# Minibinder substitutions against Caloramator phosphoribosyl-ATP pyrophosphohydrolase

The target is phosphoribosyl-ATP pyrophosphohydrolase from Caloramator.

Target sequence: MELLVLKKENETYSDIFNKLVEEVMEIKTEIEAIELEVGEKEKLIAETLDVIQVCIGLLDKLSHEGVNIRKAIEKHNLKLLQRGWRYKKVLYIDVD

Starting binder sequence: MTRAELQRAVLATRREINELMSELSGRRFRISDDDLDAIFAEEPPEGESDGELFRRWMKELFRRAMREFPRVREEARRERAAAQ

Folding the sequences together gives this model.
Amino acid sequence: MELLVLKKENETYSDIFNKLVEEVMEIKTEIEAIELEVGEKEKLIAETLDVIQVCIGLLDKLSHEGVNIRKAIEKHNLKLLQRGWRYKKVLYIDVD
Amino acid sequence: MTRAELQRAVLATRREINELMSELSGRRFRISDDDLDAIFAEEPPEGESDGELFRRWMKELFRRAMREFPRVREEARRERAAAQ
């Protein structure tokens, strides 16, 4: 499975936040449509992927500004395990 | 599912948007009753399904919200920064 890191010029943190707000509202629409029996799960997955894409863009921006994304993920996973959470699967992320 | 039920869901969403976007911006944000009236008054395309109707109404609601929210948020951020 592959996810794309898109080229984005001059995108600010504020731009990313506004986009995230919009995509979350689109997820809400599709969840409500499903609950009202007028929805399609394919549309919900599309909006979910859009939220993931926005978050990938935010991580990419942080990486370009000096944040070590690999170490942050490792620290996050350690925190989850130390809190007693169990996982079912692992998603492997490999940046070419 | 009735048109009235779909309208009630849109009304509930407008209320939630007003509350959420006010909290996120730190400034009063309102999508008005006039906005809703305009959304519901638009003549539907021929053969529109209930799902298409709901998405059209919700899409227009969010489009109106996103037209104003970034500006409202930026103004509130600048006011907070200036007060510090």

All structures and binding changes described here are computational predictions, not experimental observations.

## The surface around target Met25 and Thr29

The first candidate, Met58Gln in binder helix 3, leaves predicted affinity essentially unchanged. Methionine rests against target Thr29, and glutamine keeps that contact while adding a hydrogen bond. The position evidently tolerates a polar side chain, but the new bond brings no clear benefit, and the starting design remains the baseline.

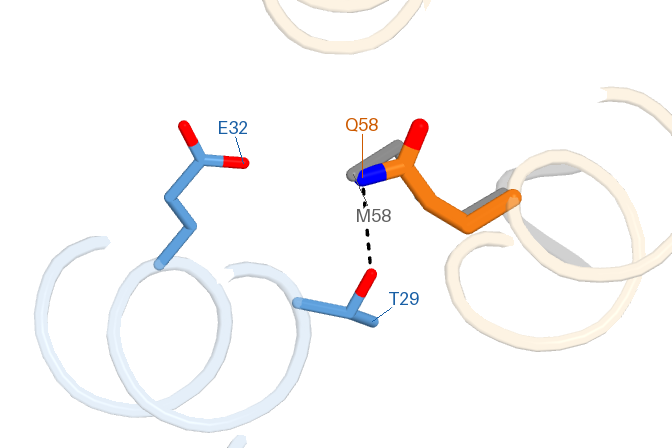
Met58Gln beside target Thr29 and Glu32, with the old side chain in gray, the new one in orange and target residues in blue. Dashes in these pictures mark polar contacts in a single prediction; a bond that most other predictions lack is treated as absent in the text.

With Glu16Pro/Met21Lys/Leu53Ala, the modelled interaction gets weaker, and the binder cannot be placed reliably. In the baseline, binder Glu16 forms a salt bridge with target Lys28, Met21 touches target Met25, and Leu53 has no consistent target contact. Proline could disrupt helix 1, lysine puts a charge at a hydrophobic contact, and alanine may loosen the binder's own packing. These effects cannot be separated, and none of the substitutions is kept.

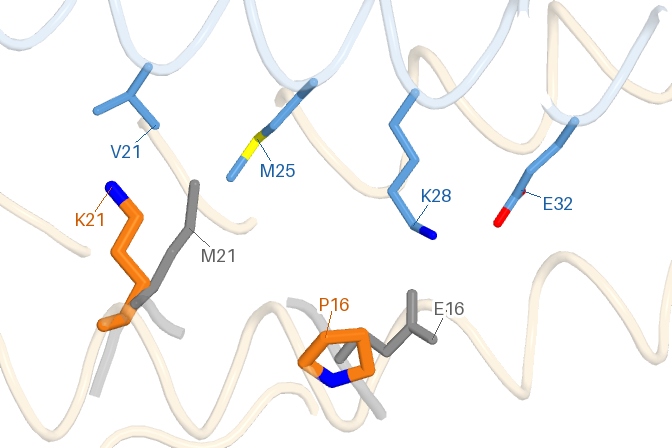
Glu16Pro and Met21Lys, shown with target Val21, Met25, Lys28 and Glu32.

## The edge near target Leu36 and Val38

Gly51Asn lowers predicted affinity and leaves the binding arrangement uncertain. The helix 3 glycine only grazes Val38 in a target loop. There may be too little room for a side chain here, although no dependable structure is available to confirm this. Glycine stays.

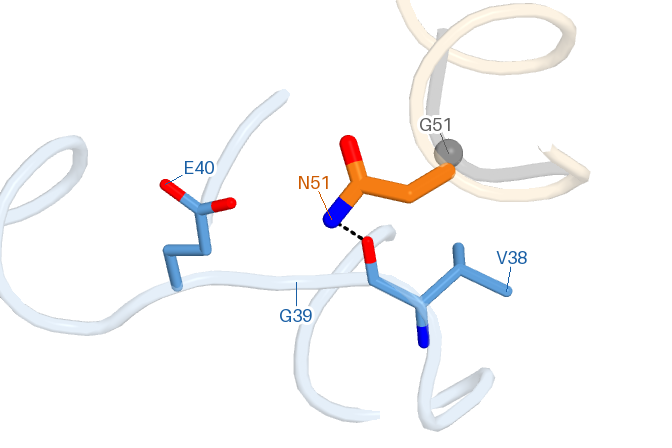
Gly51Asn next to target Val38, Gly39 and Glu40.

Predicted affinity holds steady with Leu6Ile in helix 1. The branched isoleucine loses the marginal contact that leucine makes with target Leu36, which suggests that this contact contributes little. The baseline is unchanged.

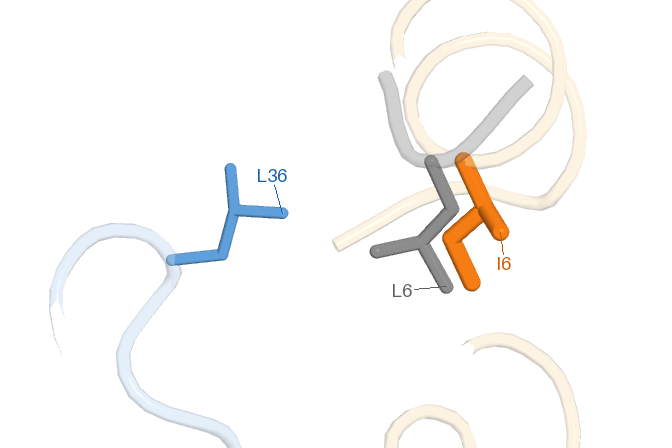
Leu6Ile near target Leu36.

## Helices 1 and 3 along the target helix

Met21Val makes no appreciable difference to the modelled interaction. The shorter valine no longer reaches target Met25. Nearby, binder Leu24 loses target Phe17, and Met66 replaces Phe69 as the binder's contact with target Val21. The hydrophobic patch seems able to absorb this rearrangement, but gains nothing from it, so Met21 is retained.

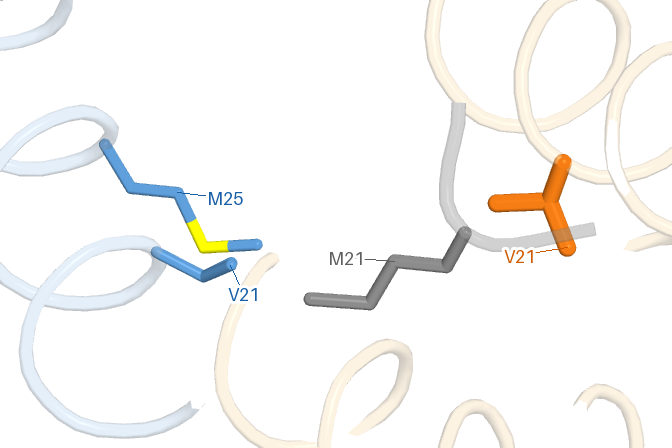
Met21Val opposite target Val21 and Met25.

For Glu16Asp/Arg55Met/Phe62Met, predicted affinity is about the same as the baseline's. Aspartate preserves the salt bridge to target Lys28, and Met62 takes over phenylalanine's contact with target Met25. At position 55, methionine gives up the salt bridge to target Glu30 but also removes a positive charge from beside target Lys43, and it lies against target Thr29 and Glu30. Gains and losses may cancel, and the set is not adopted.

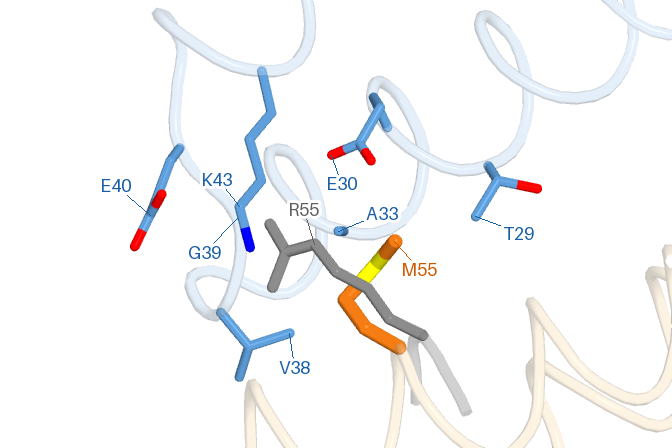
Arg55Met among target Thr29, Glu30, Ala33, Val38 and Lys43.

Glu16Ser/Asp50Arg/Phe54His weakens the modelled interaction, with no trustworthy placement of the binder. Serine lacks the charge that pairs binder Glu16 with target Lys28, and arginine reverses the charge of a residue that just brushes target Val38. Histidine is more polar than Phe54, which covers target Glu32, Ala33 and Leu36. Losing the salt bridge or the hydrophobic cover could explain the result, but neither is isolated. All three are discarded.

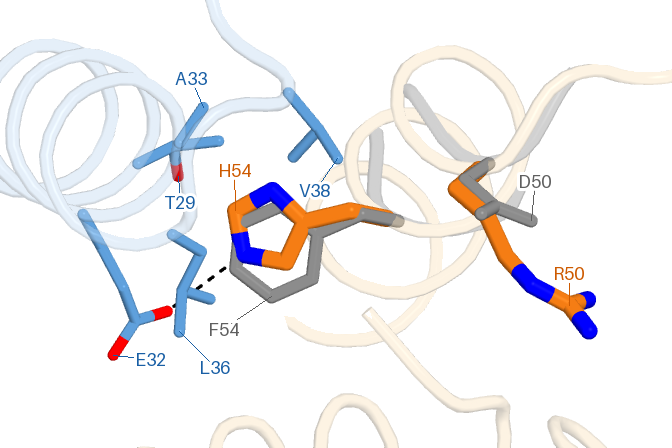
Phe54His and Asp50Arg, with target Thr29, Glu32, Ala33, Leu36 and Val38.

Predicted affinity is lower for Arg55Leu, whose position on the target is also uncertain. Leucine cannot reproduce arginine's salt bridge to target Glu30. Charge may not be the whole explanation, because methionine was tolerated here alongside two other substitutions. A long, flexible side chain may fit this site better than a branched one, and Arg55 is kept.

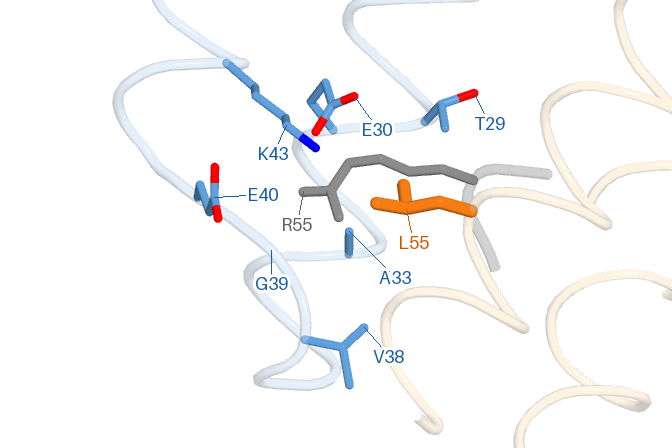
Arg55Leu among target Thr29, Glu30, Ala33, Val38 and Lys43.

With Phe62His, the modelled interaction gets stronger. Phenylalanine contacts target Met25, whereas histidine reaches both Met25 and the adjacent Glu26. Elsewhere, binder Thr13 exchanges simple contact with target Lys28 for a hydrogen bond, and Arg77 gains a hydrogen bond to target Ser14. A polar ring plausibly suits this boundary between hydrophobic and acidic surface. This candidate becomes the baseline.

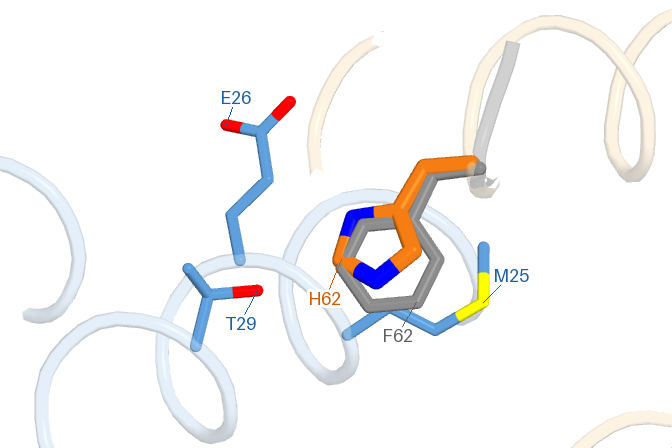
Phe62His beside target Met25, Glu26 and Thr29.

## The ends of the interface and its hydrophobic patch

Arg73Lys gives lower predicted affinity. In helix 3, arginine hydrogen-bonds to target Ser14 and lies against the ring of target Phe17. Lysine bonds to Ser14 and Asn18 but loses the ring contact, and binder Arg77 loses its bond to Ser14. Since the charge is conserved, arginine's reach and flat guanidinium group may be what matters. The baseline keeps Arg73.

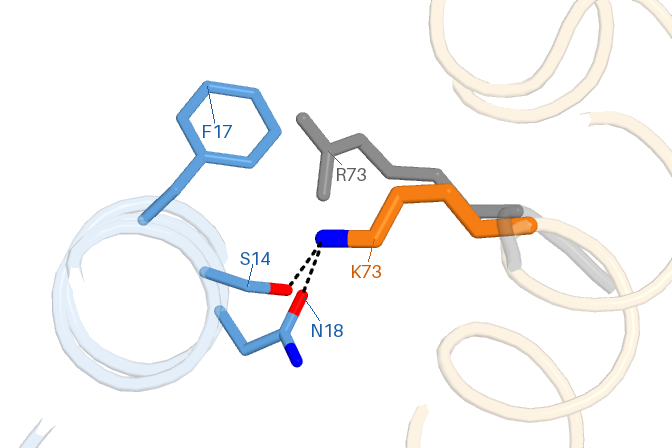
Arg73Lys with target Ser14, Phe17 and Asn18.

At the binder's N-terminus, Met1Tyr makes the modelled interaction weaker. Tyrosine maintains methionine's contact with target Leu36 and extends to target Glu37. The contacts therefore do not explain the decline, and the substitution is dropped.

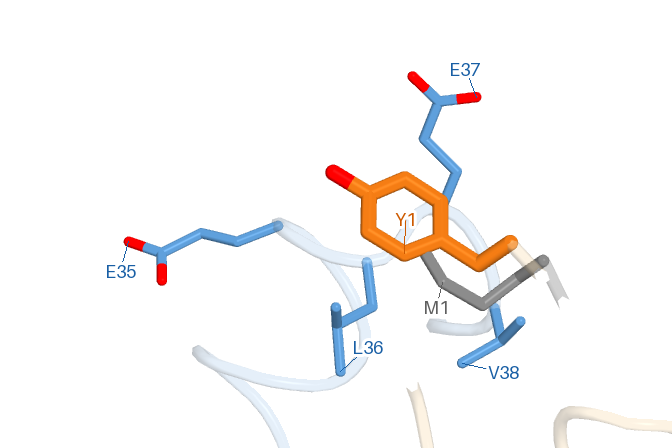
Met1Tyr near target Glu35, Leu36, Glu37 and Val38.

Predicted affinity is higher with Leu20Trp. Leucine in this helix 1 position makes no consistent target contact, while tryptophan reaches target Val21, Val24 and Met25. Its large indole ring probably covers hydrophobic surface that leucine leaves unused. Trp20 joins His62 in the baseline.

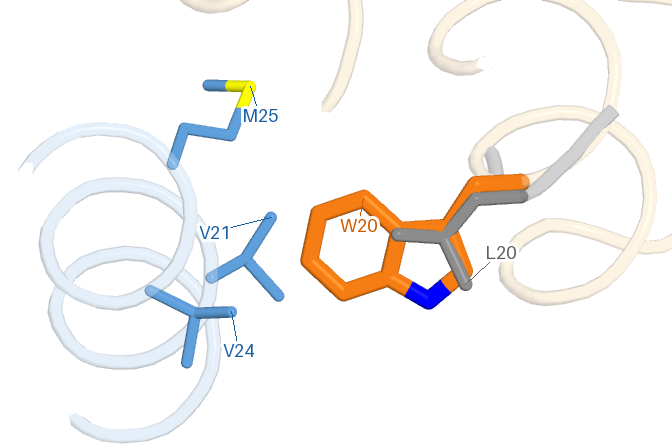
Leu20Trp against target Val21, Val24 and Met25.

## The charged surface around target Glu32 and the binder's periphery

Met1Pro/Thr13Ser/Met58Lys strengthens the modelled interaction. Proline shifts the N-terminal contact from target Leu36 to Val38. Serine loses threonine's hydrogen bond to target Lys28 and only skims Lys28 and Glu32. Lys58 keeps the contact with target Thr29 and adds a salt bridge to target Glu32, although it also approaches the positive Lys28. Binder His62 loses its interactions with target Glu26 and Thr29.

The new salt bridge is a plausible source of the gain, particularly as uncharged glutamine at position 58 gave none. However, Met58Lys is not tested alone, so the credit belongs to the combination. All three substitutions enter the baseline.

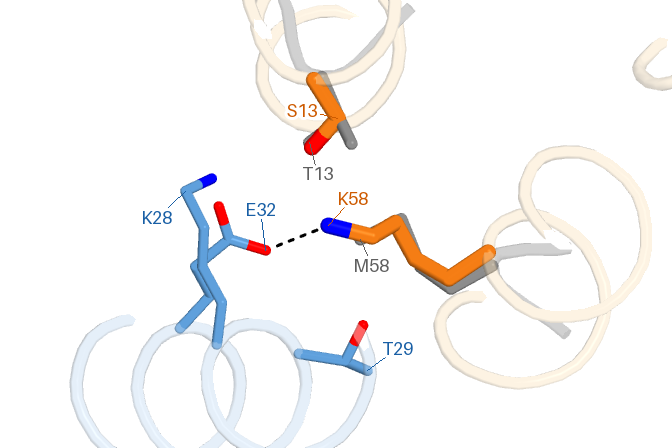
Met58Lys and Thr13Ser around target Lys28, Thr29 and Glu32.

Asp50Lys leaves the modelled interaction much as it was. Both side chains make only glancing contact with target Val38, so charge seems to matter little here. This also suggests that the positive charge of Asp50Arg was not the main problem in the earlier combination. Asp50 remains.

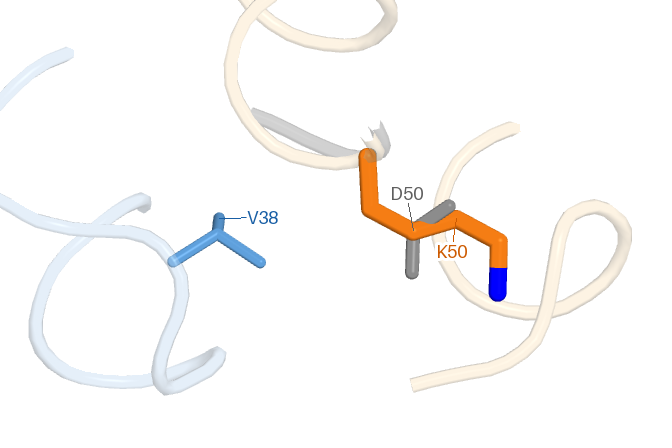
Asp50Lys near target Val38.

For Phe29Val/Asp35Glu/Arg73Gln, predicted affinity is lower. Binder positions 29, in a loop, and 35, in helix 2, have no lasting target contact before or after. Gln73 still touches target Phe17, while binder Ser13 gains a hydrogen bond to target Glu32 and Lys58 is no longer close to target Lys28. These contacts offer no clear explanation. Glutamine may be a poorer partner for the ring than arginine, or valine may support the binder's fold less well than phenylalanine. The set is not carried forward.

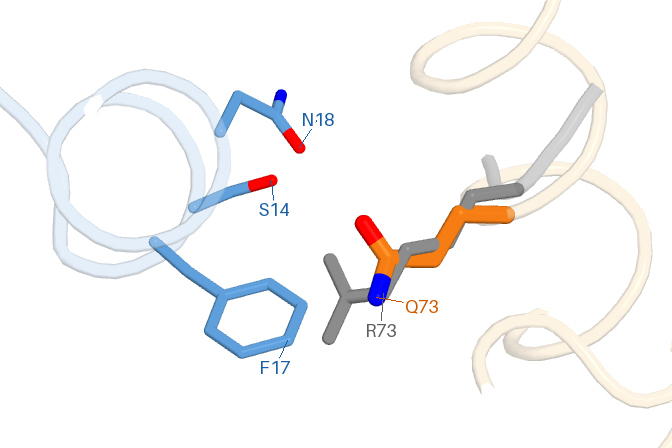
Arg73Gln with target Ser14, Phe17 and Asn18.

Arg30Glu has no notable effect on predicted affinity. Neither side chain engages the target from this binder loop, which probably explains why reversing the charge is tolerated. The baseline stands.

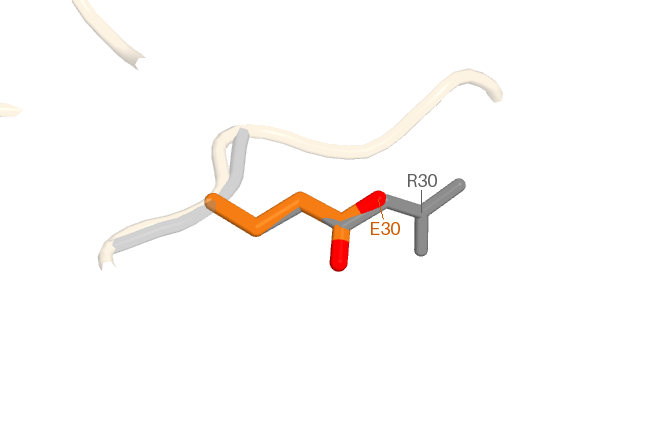
Arg30Glu, with no target residue close enough to be drawn.

With Thr2Ser, the modelled interaction is neither stronger nor weaker. The substitution removes a methyl group near the binder's N-terminus, where neither residue makes a persistent target contact. Thr2 is retained.

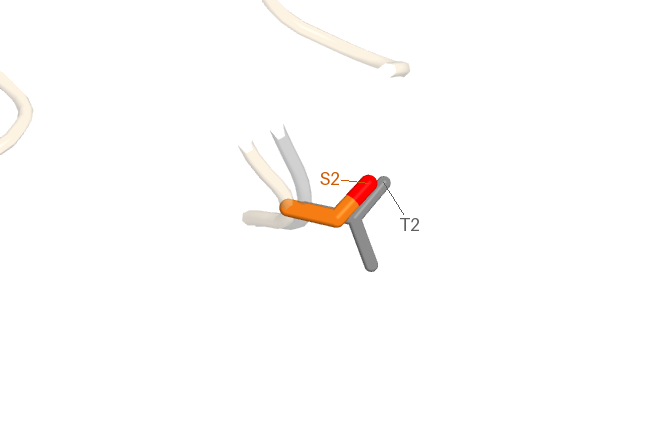
Thr2Ser, with no target residue near enough to appear.

## The complete interface

The best design carries Met1Pro/Thr13Ser/Leu20Trp/Met58Lys/Phe62His. Its predicted affinity is far higher than that of the starting binder, and its interface is modelled with confidence.

Final binder sequence: PTRAELQRAVLASRREINEWMSELSGRRFRISDDDLDAIFAEEPPEGESDGELFRRWKKELHRRAMREFPRVREEARRERAAAQ

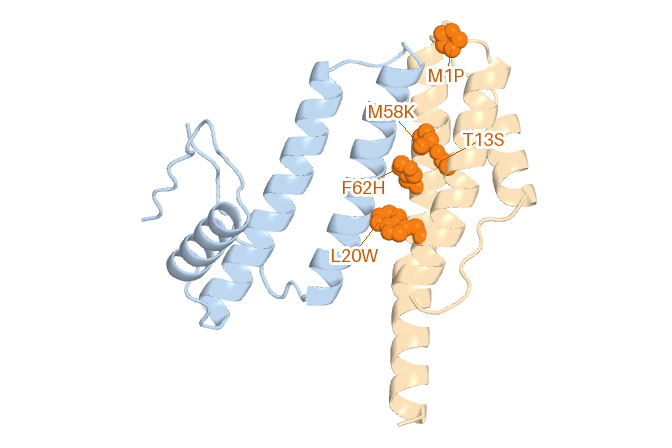
The final complex, with the target in pale blue, the binder in pale orange and side chains that differ from the start as orange spheres.

The predictions favor broad hydrophobic coverage of target Phe17, Val21, Val24 and Met25. Binder Ile17, Trp20, Met21, Leu24, Met66 and Phe69 provide it, with the clearest evidence for a large aromatic side chain at position 20. Histidine is preferred to phenylalanine at position 62, where target Met25 borders acidic surface. Further along, binder Phe54 covers target Ala33 and Leu36, and Pro1 meets target Val38.

Around this patch, the favored design matches the target's charges. Binder Glu16 pairs with target Lys28, Arg55 with target Glu30, and Lys58 with target Glu32, although the support for Lys58 comes from a combined substitution. Arg55 also hydrogen-bonds to the backbone of target Val38. At the other end, the predictions favor arginine at position 73 against target Phe17, with binder Arg77 bonding to target Ser14.

The single substitutions to avoid, according to the predictions, are asparagine in place of Gly51, leucine at 55, lysine at 73 and tyrosine at 1. Combinations that remove the acidic side chain at 16 while making Met21 or Phe54 more polar also fare poorly. The substitutions tried alone at peripheral positions 2, 6, 30 and 50 change little. Overall, the predictions favor filling unused hydrophobic surface and matching the polarity of its rim, while an extra contact or hydrogen bond is not by itself enough.